An antibody Fv against a Lactobacillus Txe/YoeB family toxin

The binder covered a mostly helical surface near the N-terminus of its target, a Txe/YoeB family addiction module toxin from Lactobacillus. Two helices and the loop between them presented aromatic and aliphatic side chains, bordered by polar and charged ones. Everything said here about structure and binding came from computed predictions, not from measurement.

Target sequence: MDLIWTDRAWNEYLTWYSKGESKIVKRINKLIEDIKRHPYTGIGRPEGMQKDSQHRWARRVTHSDRLVYCIEDHRLVIYSCMTHYEGFKNDK

Starting design: VH: QVQLVESGPEMRKPGESLKISCKTSGYISSKYLIAWVRQLPGKGLQWMGIIIPNTGQTRYHPSVQGHVTMSTDSSLTTAYLQWSSLKASDTGIYYCARVKLYLPGLILFVSWGQGTLVTVSS VL: DIQLTQSPDSLAVSLGERATINCKSSQSLFDSEVNRNYLAWYQHKSGQPPKLLFFWATTRASGVSDRFSGSGSGTDFTLTIDNLQAEDVALYYCQHTSYFNPNFGQGTKLEIK

In silico complex, binder last:
Amino acid sequence: MDLIWTDRAWNEYLTWYSKGESKIVKRINKLIEDIKRHPYTGIGRPEGMQKDSQHRWARRVTHSDRLVYCIEDHRLVIYSCMTHYEGFKNDK
Amino acid sequence: QVQLVESGPEMRKPGESLKISCKTSGYISSKYLIAWVRQLPGKGLQWMGIIIPNTGQTRYHPSVQGHVTMSTDSSLTTAYLQWSSLKASDTGIYYCARVKLYLPGLILFVSWGQGTLVTVSS
Amino acid sequence: DIQLTQSPDSLAVSLGERATINCKSSQSLFDSEVNRNYLAWYQHKSGQPPKLLFFWATTRASGVSDRFSGSGSGTDFTLTIDNLQAEDVALYYCQHTSYFNPNFGQGTKLEIK
Repeated sequence: MDLIWTDRAWNEYLTWYSKGESKIVKRINKLIEDIKRHPYTGIGRPEGMQKDSQHRWARRVTHSDRLVYCIEDHRLVIYSCMTHYEGFKNDK
Repeated sequence: QVQLVESGPEMRKPGESLKISCKTSGYISSKYLIAWVRQLPGKGLQWMGIIIPNTGQTRYHPSVQGHVTMSTDSSLTTAYLQWSSLKASDTGIYYCARVKLYLPGLILFVSWGQGTLVTVSS
Repeated sequence: DIQLTQSPDSLAVSLGERATINCKSSQSLFDSEVNRNYLAWYQHKSGQPPKLLFFWATTRASGVSDRFSGSGSGTDFTLTIDNLQAEDVALYYCQHTSYFNPNFGQGTKLEIK
């Protein structure tokens, strides 16, 4: 399965690295490897993002940060990995 | 074909400034990082630091923090290693390398420049 | 910081024989979640840039001869060169590939006996 990083996700991943957050970088890598094996189950409390037109999923990176991803055409696309996704809050 | 081409040999006196370069070609990607690795006389390879060309962010080995500066050009194809004040102990060979950051086992130096000899003597 | 100690510091081996280079890590490099060791090997021939030989301790990089093999796990790792040829004369380095402080071993010089 090919791994694709959006520019946002890649810059957030490199920001964790540049800050010296080794545990967080390792956590993200472990989440990605787990997603490749079982995209919708496993570590990090996988959760489908309701009302998302791209059918994205999230897994926990830290208490406040999520790995947001999607599987499309046998590709794993990473959309973000630093900020908690709030896609379920009211449209305002 | 990926290539890293470093600037030529340099001779300097202690206290002088120097900027050496590493030009990448063949494959240019914001998904790769550039590292600098040195070999001092009678020593093995020593990692100096990594630069993220797309953002300009850097991470230095503590032994060179504050002594060198890494940067890139605006086209993101050339990385630089710079001293504001050289020491005789800086004499050595300086390699740039492409870094693959995402693989299990993460910091791999996957492509290397040919090395720049820097000689610092009175 | 993780320290890597190579042995021997230098080694002389006859053509056609086997060379063995050891690398010991001060901490385990094994990650049980991905079942991999975070160790790489490099070859550094005189007048050439370093070349990646192995990663994950045992995975051969592209273009590396089948005469080379990597083995070991945890804290103890080995690079083996079978049927030694003159072109194998080089310095050999192990390197841990940890995210924040990659370090090399001190190197092992391989020569023809």

Residues were numbered sequentially along each chain, and those without a VH or VL label belong to the target. At the start, VH Leu33, Ile50, Leu101 and Ile107 and VL Phe100 gathered around Tyr17. VH Lys31 paired with Asp7 at one end of the site, and CDR-L1 met Lys30 and Glu33 at the other. Each trial was compared with the parent sequence, the best design up to that point.

Trial 1 combined VH K31M with VL F100Y and was predicted to bind worse. Lys31 in CDR-H1 had formed a salt bridge with Asp7 and leaned on Trp10, while Phe100 in CDR-L3 had covered Tyr17, the Gly20 to Ser22 turn and Val25. The variant could not be placed reliably on the target. Methionine cannot form a salt bridge, but the added tyrosine hydroxyl may also have mattered.

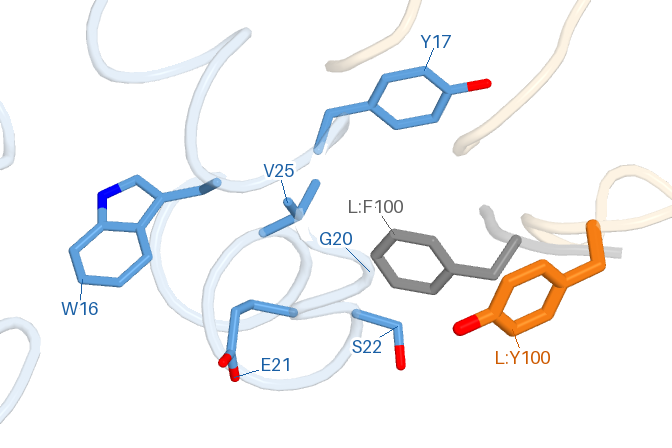
VL F100Y near Tyr17, Gly20, Ser22 and Val25, with the old side chain gray, the new one orange and the target's residues blue. Dashes in these pictures mark polar contacts in a single prediction; the text goes by what most predictions agree on, which may be fewer bonds.

Trial 2, VH S30T, left predicted affinity about the same. Both serine and threonine at this CDR-H1 position made a backbone hydrogen bond to Trp10, a contact that presumably cared little about an extra methyl group.

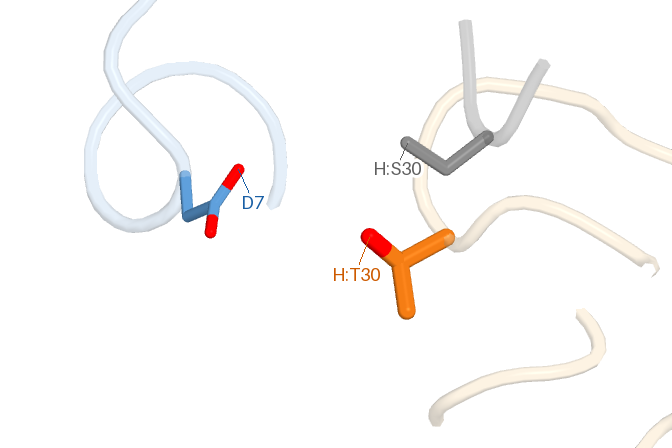
VH S30T with the target's Asp7.

In trial 3, VH L101E with VL F100S was inferior by the score. Leu101 in CDR-H3 had rested against Tyr13 and Tyr17, and no dependable binding mode emerged for the variant. Burying a carboxylate against aromatic rings is costly, which offered one explanation, although VL 100 lost its ring at the same time.

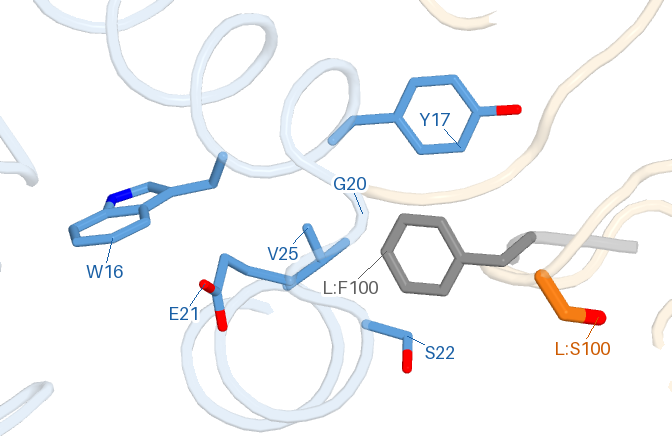
VL F100S beside Tyr17, Gly20, Ser22 and Val25.

Trial 4 paired VH I50V with VH L106D, and the score hardly moved. The shorter valine in CDR-H2 still reached Tyr17. Leu106 in CDR-H3 had made no lasting contact, and aspartate only grazed Lys26, apparently too little to provide a useful charge pair. The parent sequence was kept.

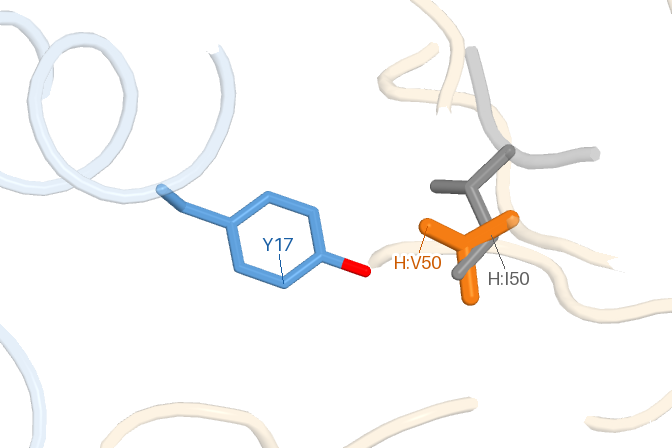
VH I50V next to Tyr17.

VH K31D and VH I52L, in trial 5, were together expected to reduce affinity. The model gave no trustworthy arrangement of the complex. Aspartate replaced the partner of Asp7 with a like charge, a plausible source of repulsion, while leucine altered the branching of a CDR-H2 side chain that had touched Leu14. Their effects could not be separated.

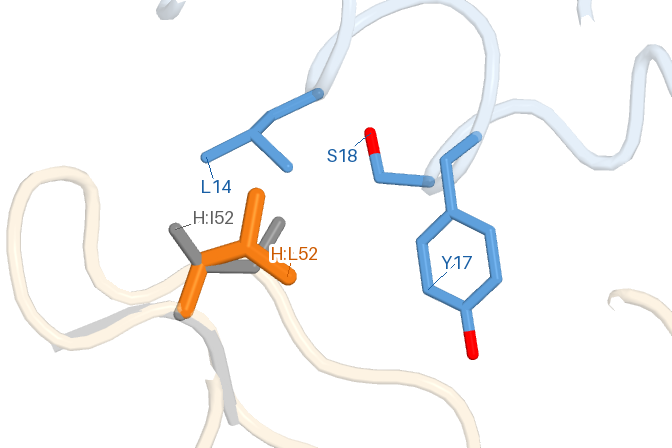
VH I52L, laid onto the earlier design's pose, with Leu14, Tyr17 and Ser18.

Trial 6 tested VL F100N alone and was predicted to bind about as well as the parent sequence. Asparagine gave up the ring's broad packing but hydrogen bonded to Ser22, and VH Gln57 exchanged its contact with Ser18 for a hydrogen bond to Thr15. The polar gains may have offset the loss, so a ring here seemed dispensable. The mutation was not retained.

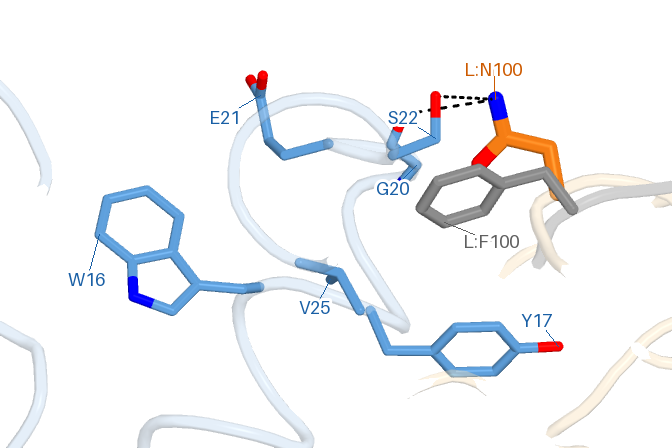
VL F100N by Tyr17, Gly20, Ser22 and Val25.

For trial 7, VH I50Q with VH L101Y, the prediction was worse binding. Both original residues had packed against Tyr17, and the variant's position on the target was uncertain. An amide and a hydroxyl may have lacked partners in this nonpolar cluster, though neither was tested alone.

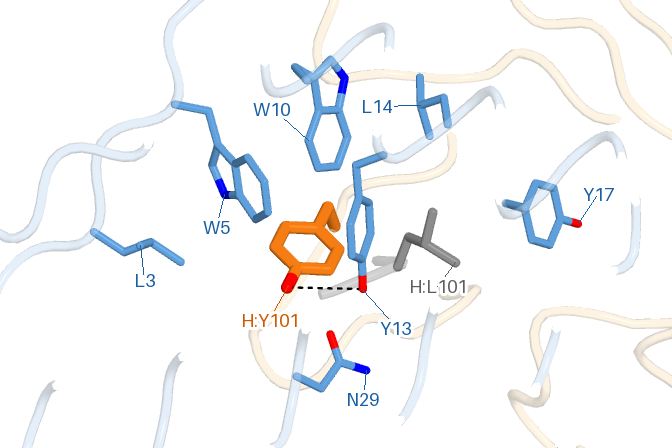
VH L101Y among Trp10, Tyr13, Leu14, Tyr17 and Asn29.

Trial 8 joined VH Y102F to VL F100Y and was inferior by the score. Tyr102 in CDR-H3 had only brushed the strand residues Leu3 and Trp5, and with no convincing model of the variant, contacts could not explain the result. Tyrosine at VL 100 had now appeared in two unfavorable pairs, which raised suspicion without proving it harmful.

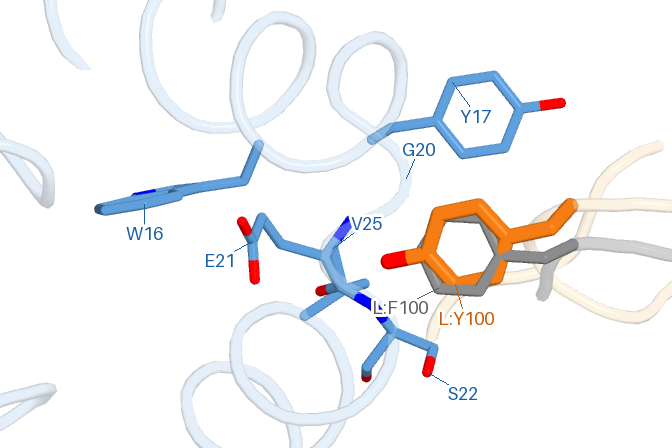
VL F100Y alongside Tyr17, Gly20, Ser22 and Val25.

Trial 9 introduced VH L101F and VL S98D, which were expected to enhance affinity greatly. Phenylalanine kept leucine's contacts with Tyr13 and Tyr17 and extended to Trp10 and Leu14, suggesting that a broad, nonpolar ring suited this helical face. Neither residue at VL 98, in CDR-L3, touched the target steadily. Hydrogen bonds appeared from VH Gln57 to Thr15, the VH Pro104 backbone to Asn29 and VL Tyr99 to Tyr13, while VH Leu33 and Ile107 left Tyr17 and VL Val34 left Glu33. The gain belonged to the pair, and both mutations entered the parent sequence.

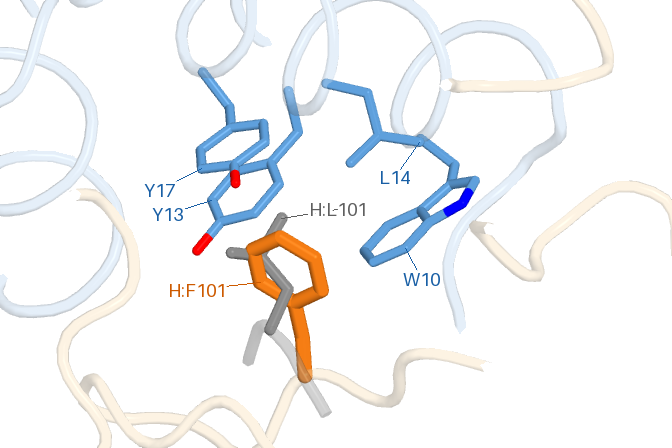
VH L101F against Trp10, Tyr13, Leu14 and Tyr17.

With VH T55I and VL F100M, trial 10 was predicted to bind worse. Threonine in CDR-H2 had scarcely reached Asn11, whereas isoleucine packed against Asn11, Leu14 and Thr15. Methionine preserved the contacts of VL Phe100, and VH Ile52 gained Tyr17. However, the hydrogen bonds from VH Gln57 and Pro104 disappeared, so the added packing may have cost more in polar contacts than it returned.

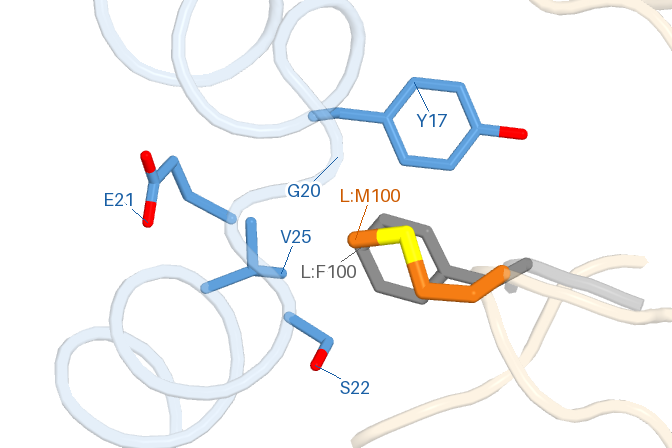
VL F100M near Tyr17, Gly20, Ser22 and Val25.

Trial 11, VH I52Q, was superior by the score. Isoleucine had offered only nonpolar contact with Leu14. Glutamine kept that contact, packed against Thr15, and hydrogen bonded to Thr15 and the backbone of Asn11. Its methylenes and terminal amide seemed to match this boundary between nonpolar and polar surface. VH Asn54 bonded to Asn11, VH Leu33 regained Tyr17 and VH Gln57 traded its Thr15 bond for contact with Lys19, while VH Leu103 lost Asn29 and Ile32. The mutation was carried forward.

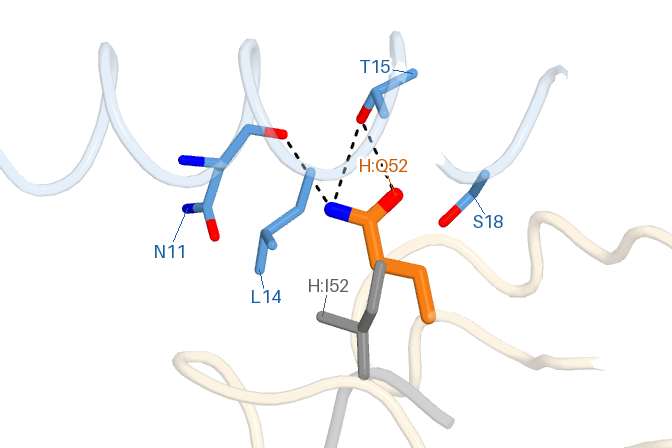
VH I52Q with Asn11, Leu14, Thr15 and Ser18.

VL T97N, in trial 12, made no real difference to predicted affinity. Neither side chain at this CDR-L3 position held a contact with the target. The salt bridge between VH Lys31 and Asp7 reappeared without evident benefit, and the parent sequence stood.

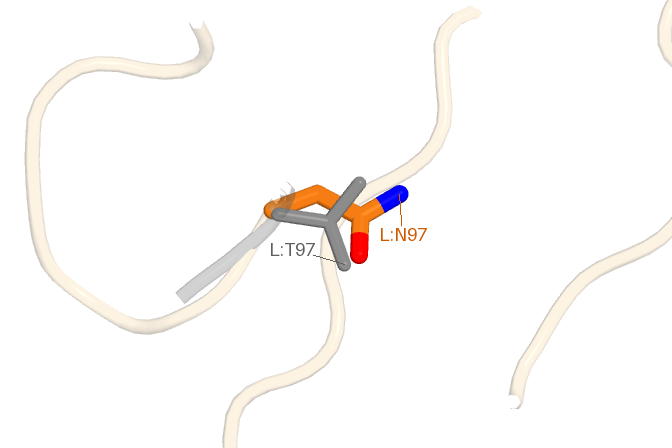
VL T97N, with no target residue close enough to be drawn.

Trial 13 made the reversion VH F101L, which was expected to reduce affinity. Leucine now touched the same residues as phenylalanine, namely Trp10, Tyr13, Leu14 and Tyr17, so the identity of the partners did not explain the loss. The larger, flat ring probably fitted them more fully. This isolated a benefit of Phe101, though it left the contribution of VL Asp98 unknown.

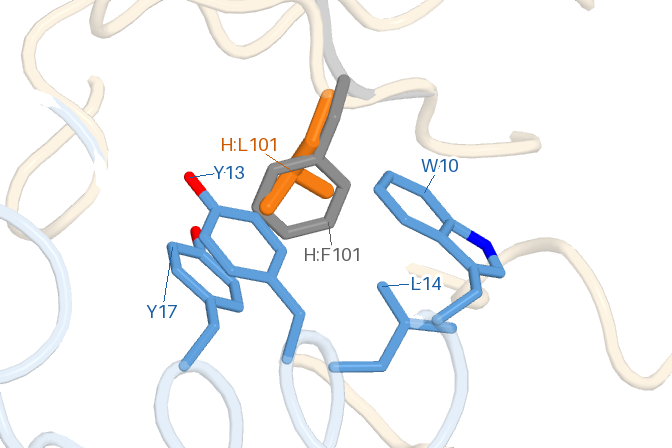
VH F101L facing Trp10, Tyr13, Leu14 and Tyr17.

Trial 14 combined VH R59H with VH F101I and was predicted to bind far worse. Arg59 in CDR-H2 had hydrogen bonded to Tyr17, including its backbone, and packed along Tyr17, Ser18 and Gly20. The shorter histidine kept only Gly20, and isoleucine at 101 kept only Tyr17. VH Leu33 and Ile50 also lost Tyr17, although VH Gln52 gained a bond to Ser18. The central cluster appeared to loosen, and either mutation could have contributed.

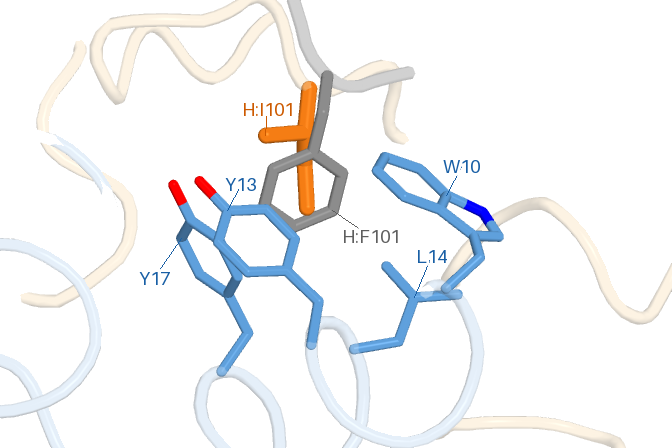
VH F101I with Trp10, Tyr13, Leu14 and Tyr17.

In trial 15, VH I107P with VL P102M was superior by the score. Proline in CDR-H3 packed against Tyr17 as isoleucine had, and methionine in CDR-L3 only skimmed Tyr17, like the proline before it. These unchanged contacts did not account for the gain, which might have reflected altered loop shape or rigidity. Both mutations were kept.

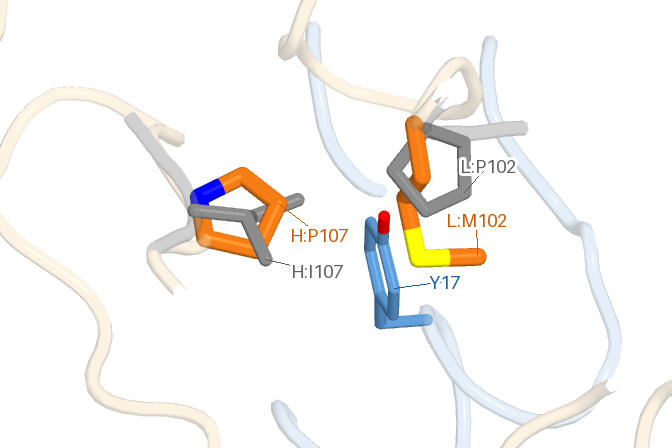
VH I107P and VL P102M around Tyr17.

That variant was the best overall, carrying VH I52Q, L101F and I107P and VL S98D and P102M. It was predicted to bind far better than the starting design, with a confidently modelled interface.

Final design: VH: QVQLVESGPEMRKPGESLKISCKTSGYISSKYLIAWVRQLPGKGLQWMGIIQPNTGQTRYHPSVQGHVTMSTDSSLTTAYLQWSSLKASDTGIYYCARVKFYLPGLPLFVSWGQGTLVTVSS VL: DIQLTQSPDSLAVSLGERATINCKSSQSLFDSEVNRNYLAWYQHKSGQPPKLLFFWATTRASGVSDRFSGSGSGTDFTLTIDNLQAEDVALYYCQHTDYFNMNFGQGTKLEIK

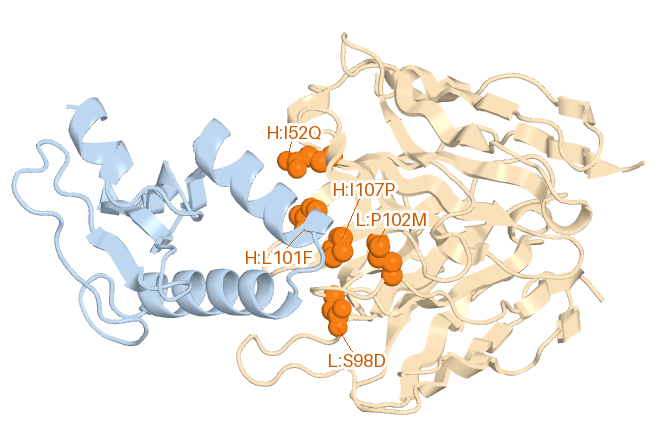
The whole final complex, with the target pale blue, the binder pale orange and the side chains that differ from the start as orange spheres.

The predictions favored a nonpolar center with polar edges. VH 101 did best as phenylalanine spanning Trp10, Tyr13, Leu14 and Tyr17, with VH Leu33, Ile50 and Pro107 completing the enclosure of Tyr17. VH 52 favored glutamine, which could touch Leu14 while hydrogen bonding to Asn11 and Thr15. At the margins, VH Lys31 and VL Glu33 complemented the target's Asp7 and Lys30, and VL Tyr99 covered Val25 and Lys26. VH 30 tolerated threonine, and VL 100 asparagine.

The clearest change to avoid was shrinking VH Phe101. On the weaker evidence of paired mutations, the predictions also disfavored polar groups at VH 50 and 101, loss of the positive charge at VH 31, histidine at VH 59, tyrosine at VL 100, and extra packing that came at the expense of hydrogen bonds.